# Mutating a minibinder against a HicB-like antitoxin

The target was the HicB-like antitoxin of toxin-antitoxin system domain-containing protein from Campylobacterales.

Target sequence: MKKNLDYYMNLDYEIIVKKVKPEDGAGWFAYYKDFKGVMGDGESADEALQSAQEAFKAFVTVMLESKESIAEPNEADKSLRINISMPERLVKKIDDFIAPLHLTRSAFLQKVAMKEIGA

Starting binder sequence: MTPPEALYELADVAASQGILRRGSVVQIRELLADLGDFPRYSGGLPDYSLDELLERVERRRRQLPPSDPFAAKALFLAQHIRKARARQ

Predicted structure:
């Protein structure tokens, strides 16, 4: 199956929609749980959701043009929590490597695993 | 100035010019807070035209890997700037 823009736009990604507190400027904000930075806003929950989906469309377009792999919600689709042991020195090296990339450990490990397995 | 630092400033500029909601700036900072602690700018913010603001956002986006959360933030900013430009 060719994984084009329509493919990713129809996957069941988790989108968080929240009402912004009045002291923080009010309004509505939405973001994709799996992609930090992919977000939207608006005067209503529906508007914020649509804004986030537009941002996601732009994000997927750029990622596909760059031939970057895009994490899918179907893998451990329900965010399976796992415990792993790693040497402390390795964890530090990972943290130093991902800091300028602005990735979480989880996002980094998923990206590397998907790249290695060909997903 | 690093691309993330520049993009925080550009978001503040967008908010000061009515292009981006202040609440959205706060939420963006909270969402990305665990990626680094960047100082808030004080004093006068630059007054860019919409074209110049868009160019600066896009330039910083291109300096980052497309998977970088700050590159995605830049796409969000660019969308708002383009919408503002279309209303002129």
């Amino acid at each position: 199956m060719k994984k084009n823009l329509d493919y990713y736009m129809n996957l069941d990604y988790e989108i968080i929609v929240k009402k912004v507190k009045p002291e923080d400027g009010a309004g509505w904000f939405a973001y994709y749980k799996d992609f930090k930075g992919v977000m939207g806003d608006g005067e209503s929950a529906d508007e914020a959701l649509q804004s986030a989906q537009e941002a996601f469309k732009a994000f997927v377009t750029v990622m596909l043009e760059s031939k970057e792999s895009i994490a899918e919600p179907n893998e451990a689709d329900k965010s399976l929590r796992i415990n792993i042991s790693m040497p402390e020195r390795l964890v530090k090296k990972i943290d130093d490597f991902i800091a300028p990339l602005h990735l979480t450990r989880s996002a980094f490990l998923q990206k590397v695993a998907m790249k290695e397995i060909g997903a | 100035m690093t691309p993330p630092e520049a993009l925080y400033e550009l978001a503040d500029v967008a908010a000061s010019q009515g292009i981006l909601r202040r609440g959205s700036v706060v939420q963006i900072r909270e969402l990305l807070a665990d990626l680094g602690d960047f100082p808030r700018y004080s004093g006068g913010l630059p007054d860019y035209s919409l074209d110049e603001l868009l160019e600066r956002v896009e330039r910083r986006r291109r300096q980052l890997p497309p998977s970088d959360p700050f590159a995605a933030k830049a796409l969000f900013l660019a969308q708002h700037i383009r919408k503002a430009r279309a209303r002129q």

All structures, and every gain or loss in binding, were computed rather than measured.

## The second helix and the target's acidic patch

With the binder mutations G23R/G44D, the complex was predicted to form far less readily. Binder G23, in the second helix, had shared a backbone hydrogen bond with target D24, while loop residue G44 had no lasting target contact. The variant could not be placed reliably, leaving the cause unclear, and the starting sequence remained the working design.

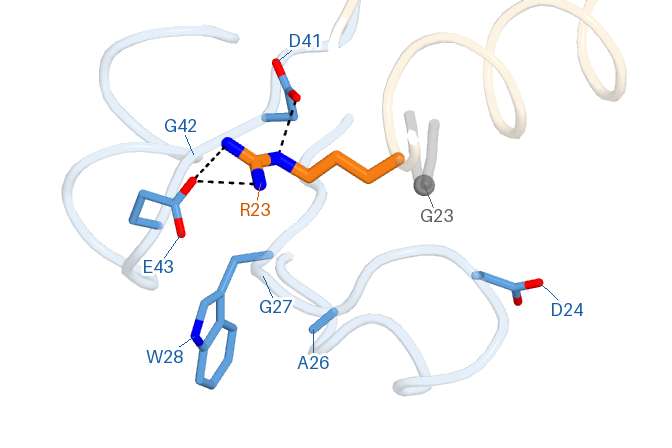
G23R is shown with the old residue gray, the new one orange, and target residues including D24, D41 and E43 blue. These views use one predicted model apiece and draw its polar contacts as dashes; the text follows the consensus of the predictions, so the two can differ.

For R21Y/E30Q, predicted binding was much lower. Binder R21 had formed a salt bridge with target E43; tyrosine lay along target D41, G42 and E43 but offered no positive charge. Losing that attraction may have outweighed relieving the repulsion between binder E30 and target D24.

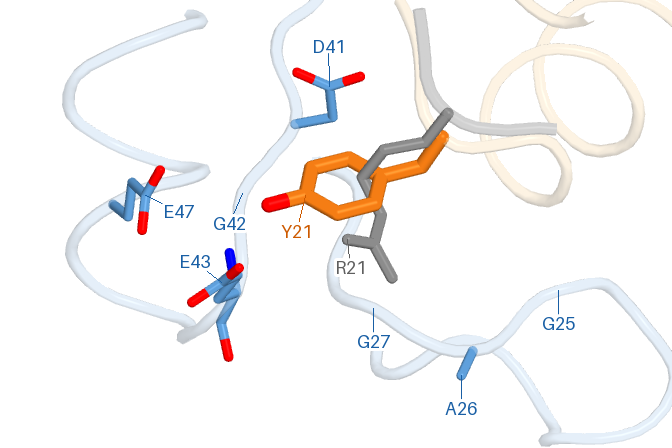
R21Y is shown with target A26, D41, G42 and E43.

G23A underperformed the working design in the predictions. Alanine touched target V20, but the backbone bond to target D24 disappeared, as did binder Q27's hydrogen bond to target K18. A methyl group probably offered too little in exchange.

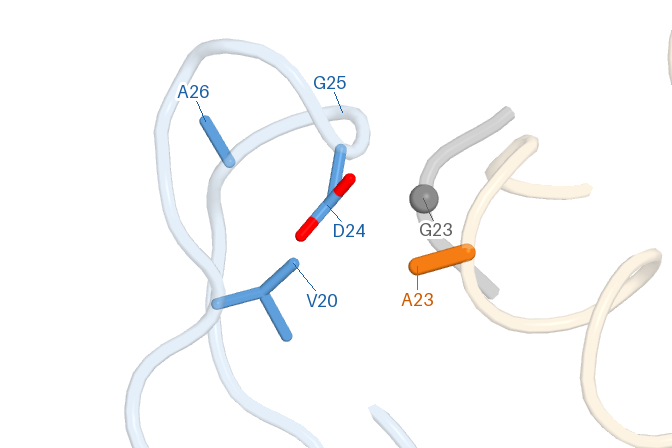
G23A is shown with target V20 and D24.

## The fourth helix and the target's strand

With F38E/K73Y, the complex was predicted to form more readily, and this became the working design. Tyrosine kept lysine's contact with target M39 and added a backbone hydrogen bond to target G37. Binder position 38 had no persistent contact before or after. An aromatic ring plausibly suited the nonpolar methionine, but either mutation could have supplied the gain.

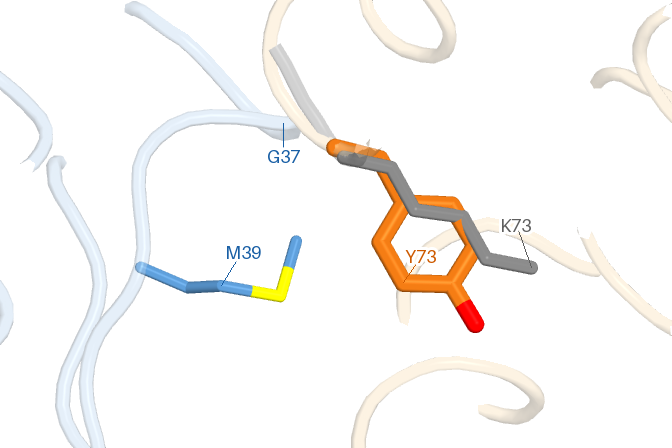
K73Y is shown with target G37 and M39.

For Y73N/L75E, predicted binding was roughly steady, and the pair was not kept. Asparagine still met target M39 but lost the bond to target G37. Leucine had rested against target A58, F59 and V62, whereas glutamate only grazed A58. The contacts did not explain why these losses were tolerated.

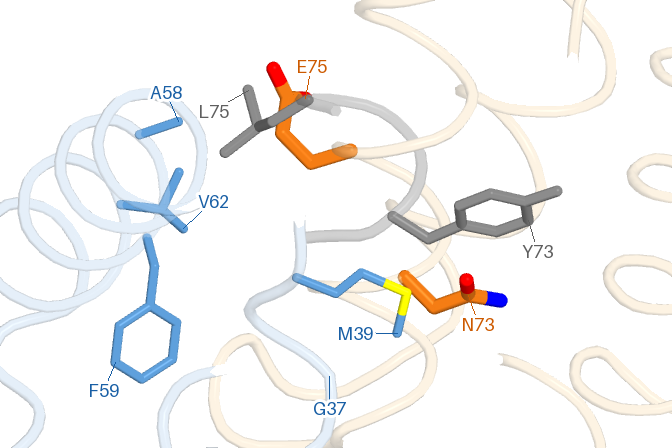
Y73N/L75E is shown with target G37, M39, A58, F59 and V62.

## The second helix and the binder's loops

L20P/V26R fell far behind the working design in predicted binding. Arginine turned valine's contact with target D24 into a salt bridge, and proline, like leucine, only brushed target D41. However, the binder shifted and its R21 lost the bridge to target E43. Proline's restricted backbone may have distorted the loop.

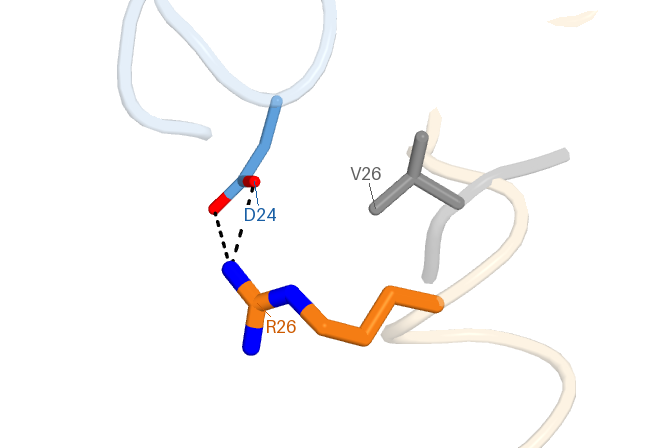
V26R is shown with target D24, the old binder overlaid on the new pose.

With Q27G/P66I, the complex was expected to form far less readily. Binder Q27 had hydrogen-bonded to target K18 and lain against target V20 and F29; glycine scarcely reached F29. Isoleucine kept proline's contact with target E68 and added V62. Stripping a side chain from the helix and removing a loop proline could both have been costly.

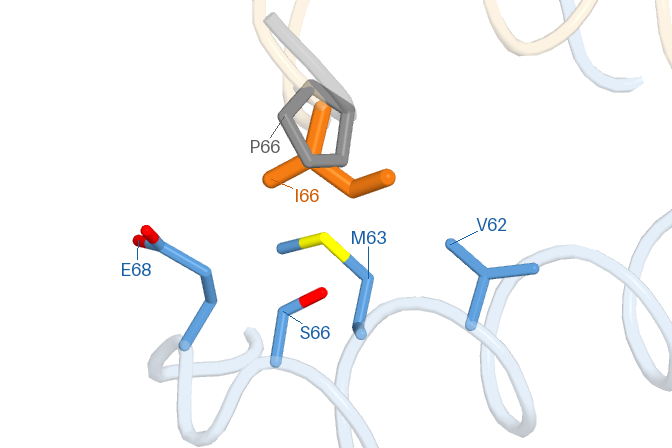
P66I is shown with target V62 and E68, the old binder overlaid on the new pose.

For L35E, modelled binding was about the same, so leucine stayed. A glancing contact with target K36 became a salt bridge. Exposed charge pairs often gain little over contact with water, which may have applied here.

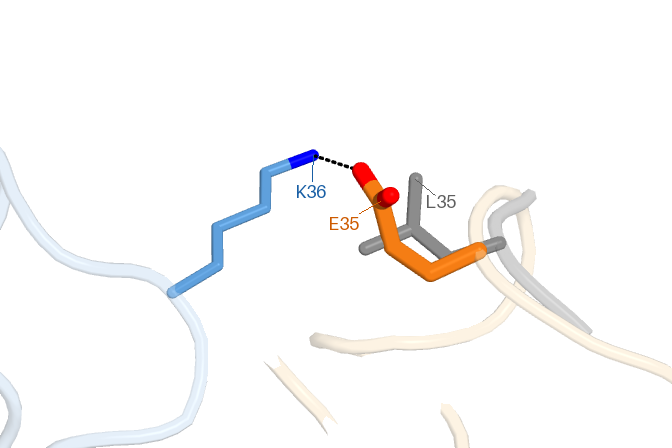
L35E is shown with target K36.

Q27D underperformed the working design in computed binding. Aspartate replaced the hydrogen bond to target K18 with a salt bridge and still touched target F29, but no longer met V20. Glutamine's reach appeared more useful than a charge.

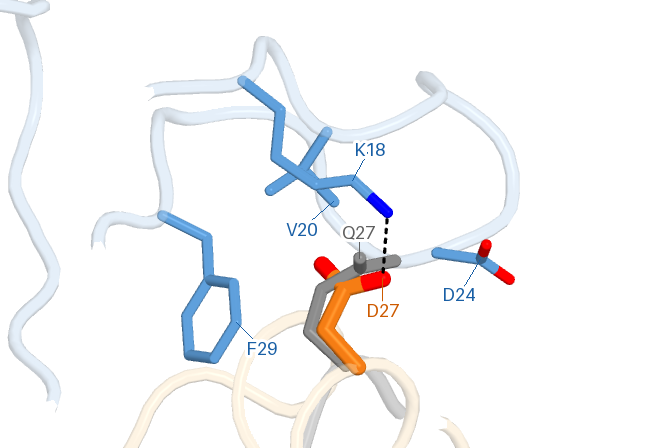
Q27D is shown with target K18, V20 and F29.

With D37I, the complex was predicted to form more readily, and the mutation joined the working design. Neither side chain made a lasting target contact. Binder P69 regained contact with target K36, while binder Y73 lost its bond to target G37. The benefit was presumably indirect, since these contacts did not explain it.

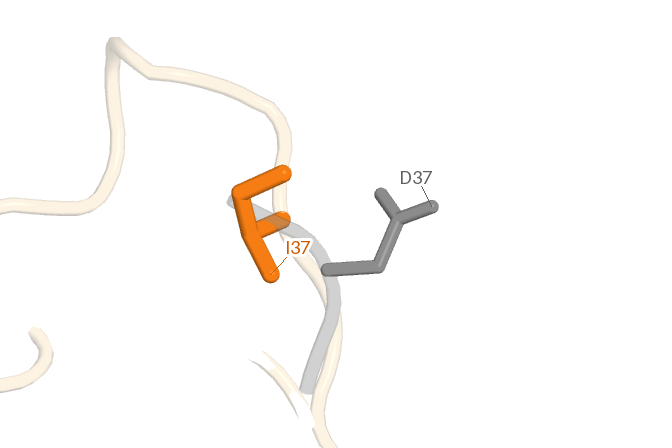
D37I is shown with no target residue near enough to draw.

## Around target D41 and the target's helix

For R21Y/F76W, predicted binding was much lower. Tryptophan retained phenylalanine's contacts with target M39, G40 and D41, reached A55, and hydrogen-bonded to target S51 and the M39 backbone. Tyrosine again forfeited the salt bridge to target E43. Both R21Y variants fared badly, suggesting that arginine mattered, although neither isolated it.

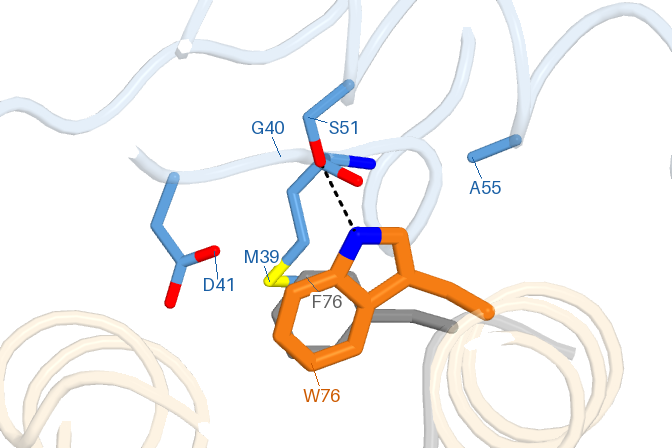
F76W is shown with target M39, G40, D41, S51 and A55.

R61L trailed the working design by a wide predicted margin. This third-helix arginine had only skimmed target V62, and leucine made no stable contact. Binder L75 lost contact with target F59, and binder Q79 its hydrogen bond to target E54, so arginine may have helped position the fourth helix.

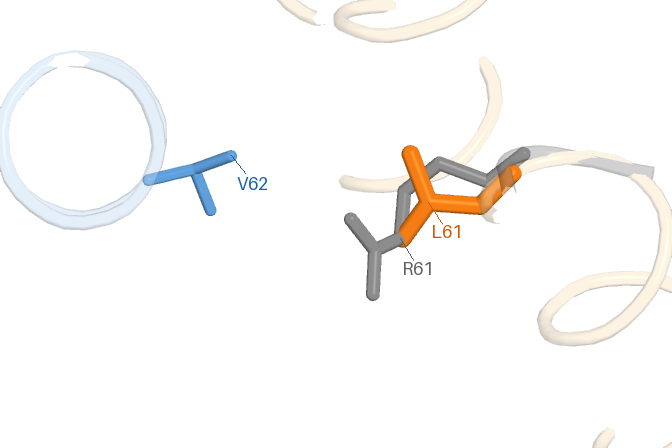
R61L is shown with target V62.

With L20D/S67A, the complex was expected to form far less readily. Alanine preserved serine's contact with target M63, but aspartate put a negative charge beside target D41, which leucine had merely grazed. Binder S24 also lost its hydrogen bond to that residue, making repulsion a plausible cause.

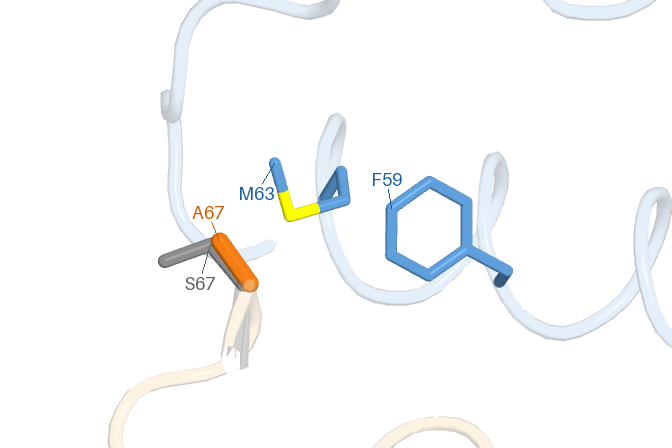
S67A is shown with target F59 and M63.

For G23R/V26I, predicted binding was higher, and both mutations entered the working design. Arginine kept the backbone bond to target D24, formed salt bridges with target D41 and E43, and hydrogen-bonded to the backbones of target A26 and G42. Isoleucine, like valine, leaned on target D24.

Unlike alanine, the long, positive side chain seemed well matched to this acidic patch, though its contribution was not isolated. G23R had earlier fared badly alongside G44D, so the partner mutation or the intervening changes probably mattered.

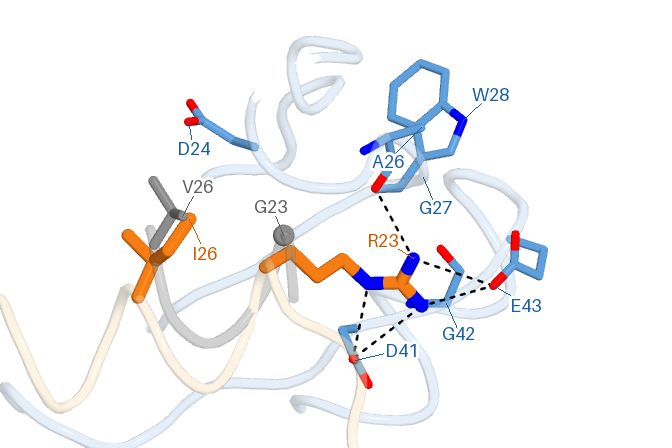
G23R/V26I is shown with target D24, A26, D41, G42 and E43.

P66R/A72I greatly underperformed the working design in the predictions. Arginine gained a salt bridge to target E68 but lost proline's contact with target M63. Isoleucine added target F59 to alanine's contacts with target G37 and V38. Binder Y73's backbone bond to target G37, restored in the working design, disappeared, perhaps through crowding by the larger neighbour.

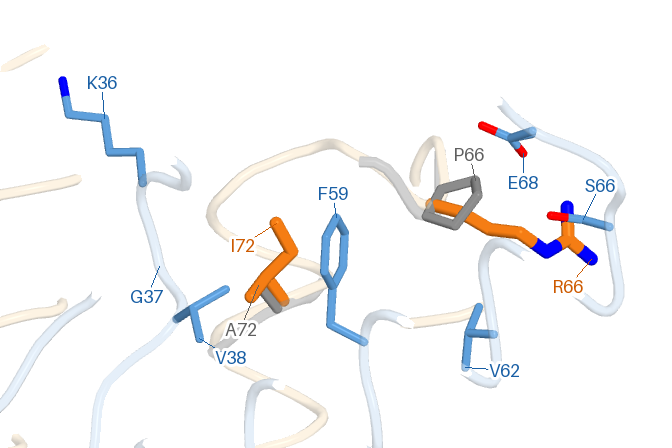
P66R/A72I is shown with target G37, V38, F59, V62 and E68.

With R23Y/L31W, the complex was predicted to form less readily. Tyrosine kept the backbone bond to target D24 and hydrogen-bonded to target K18, but surrendered the bridges to target D41 and E43. Tryptophan extended leucine's contact with target K36 to G37 and M39. The added bulk apparently did not make up for the lost charge pairing.

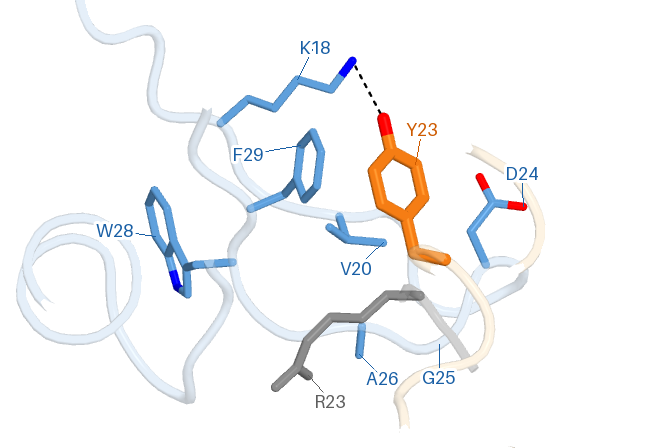
R23Y is shown with target K18, V20, D24 and F29.

## The whole interface

The best design carried G23R/V26I/D37I/F38E/K73Y and was predicted to bind far better than the start, with a confidently modelled interface.

Final binder sequence: MTPPEALYELADVAASQGILRRRSVIQIRELLADLGIEPRYSGGLPDYSLDELLERVERRRRQLPPSDPFAAYALFLAQHIRKARARQ

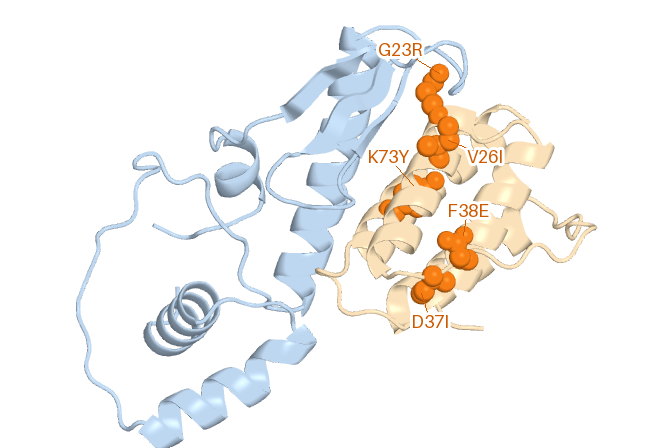
The final complex is shown with the target pale blue, the binder pale orange, and side chains that differ from the start as orange spheres.

The predictions favored arginines at binder positions 21 and 23 facing the acidic patch of target D41 and E43, with the backbone bond to target D24 intact. Binder S24 and H80 supplied hydrogen bonds to target D41, and position 27 did best with glutamine. Along the binder's fourth helix, the favored design placed small A72 against target G37 and V38, aromatic Y73 and F76 against target M39, and polar Q79 and positive K83 at target E54, although positions 73 and 75 tolerated a polar pair. Outside the main contacts, the predictions favored binder I37 and R61.

They disfavored alanine at binder position 23, shorter residues at 27 and leucine at 61. On the weaker evidence of paired mutations, they also argued against aspartate or proline at 20, tyrosine at 21 or 23, replacing P66, and extra bulk at 72 or 76.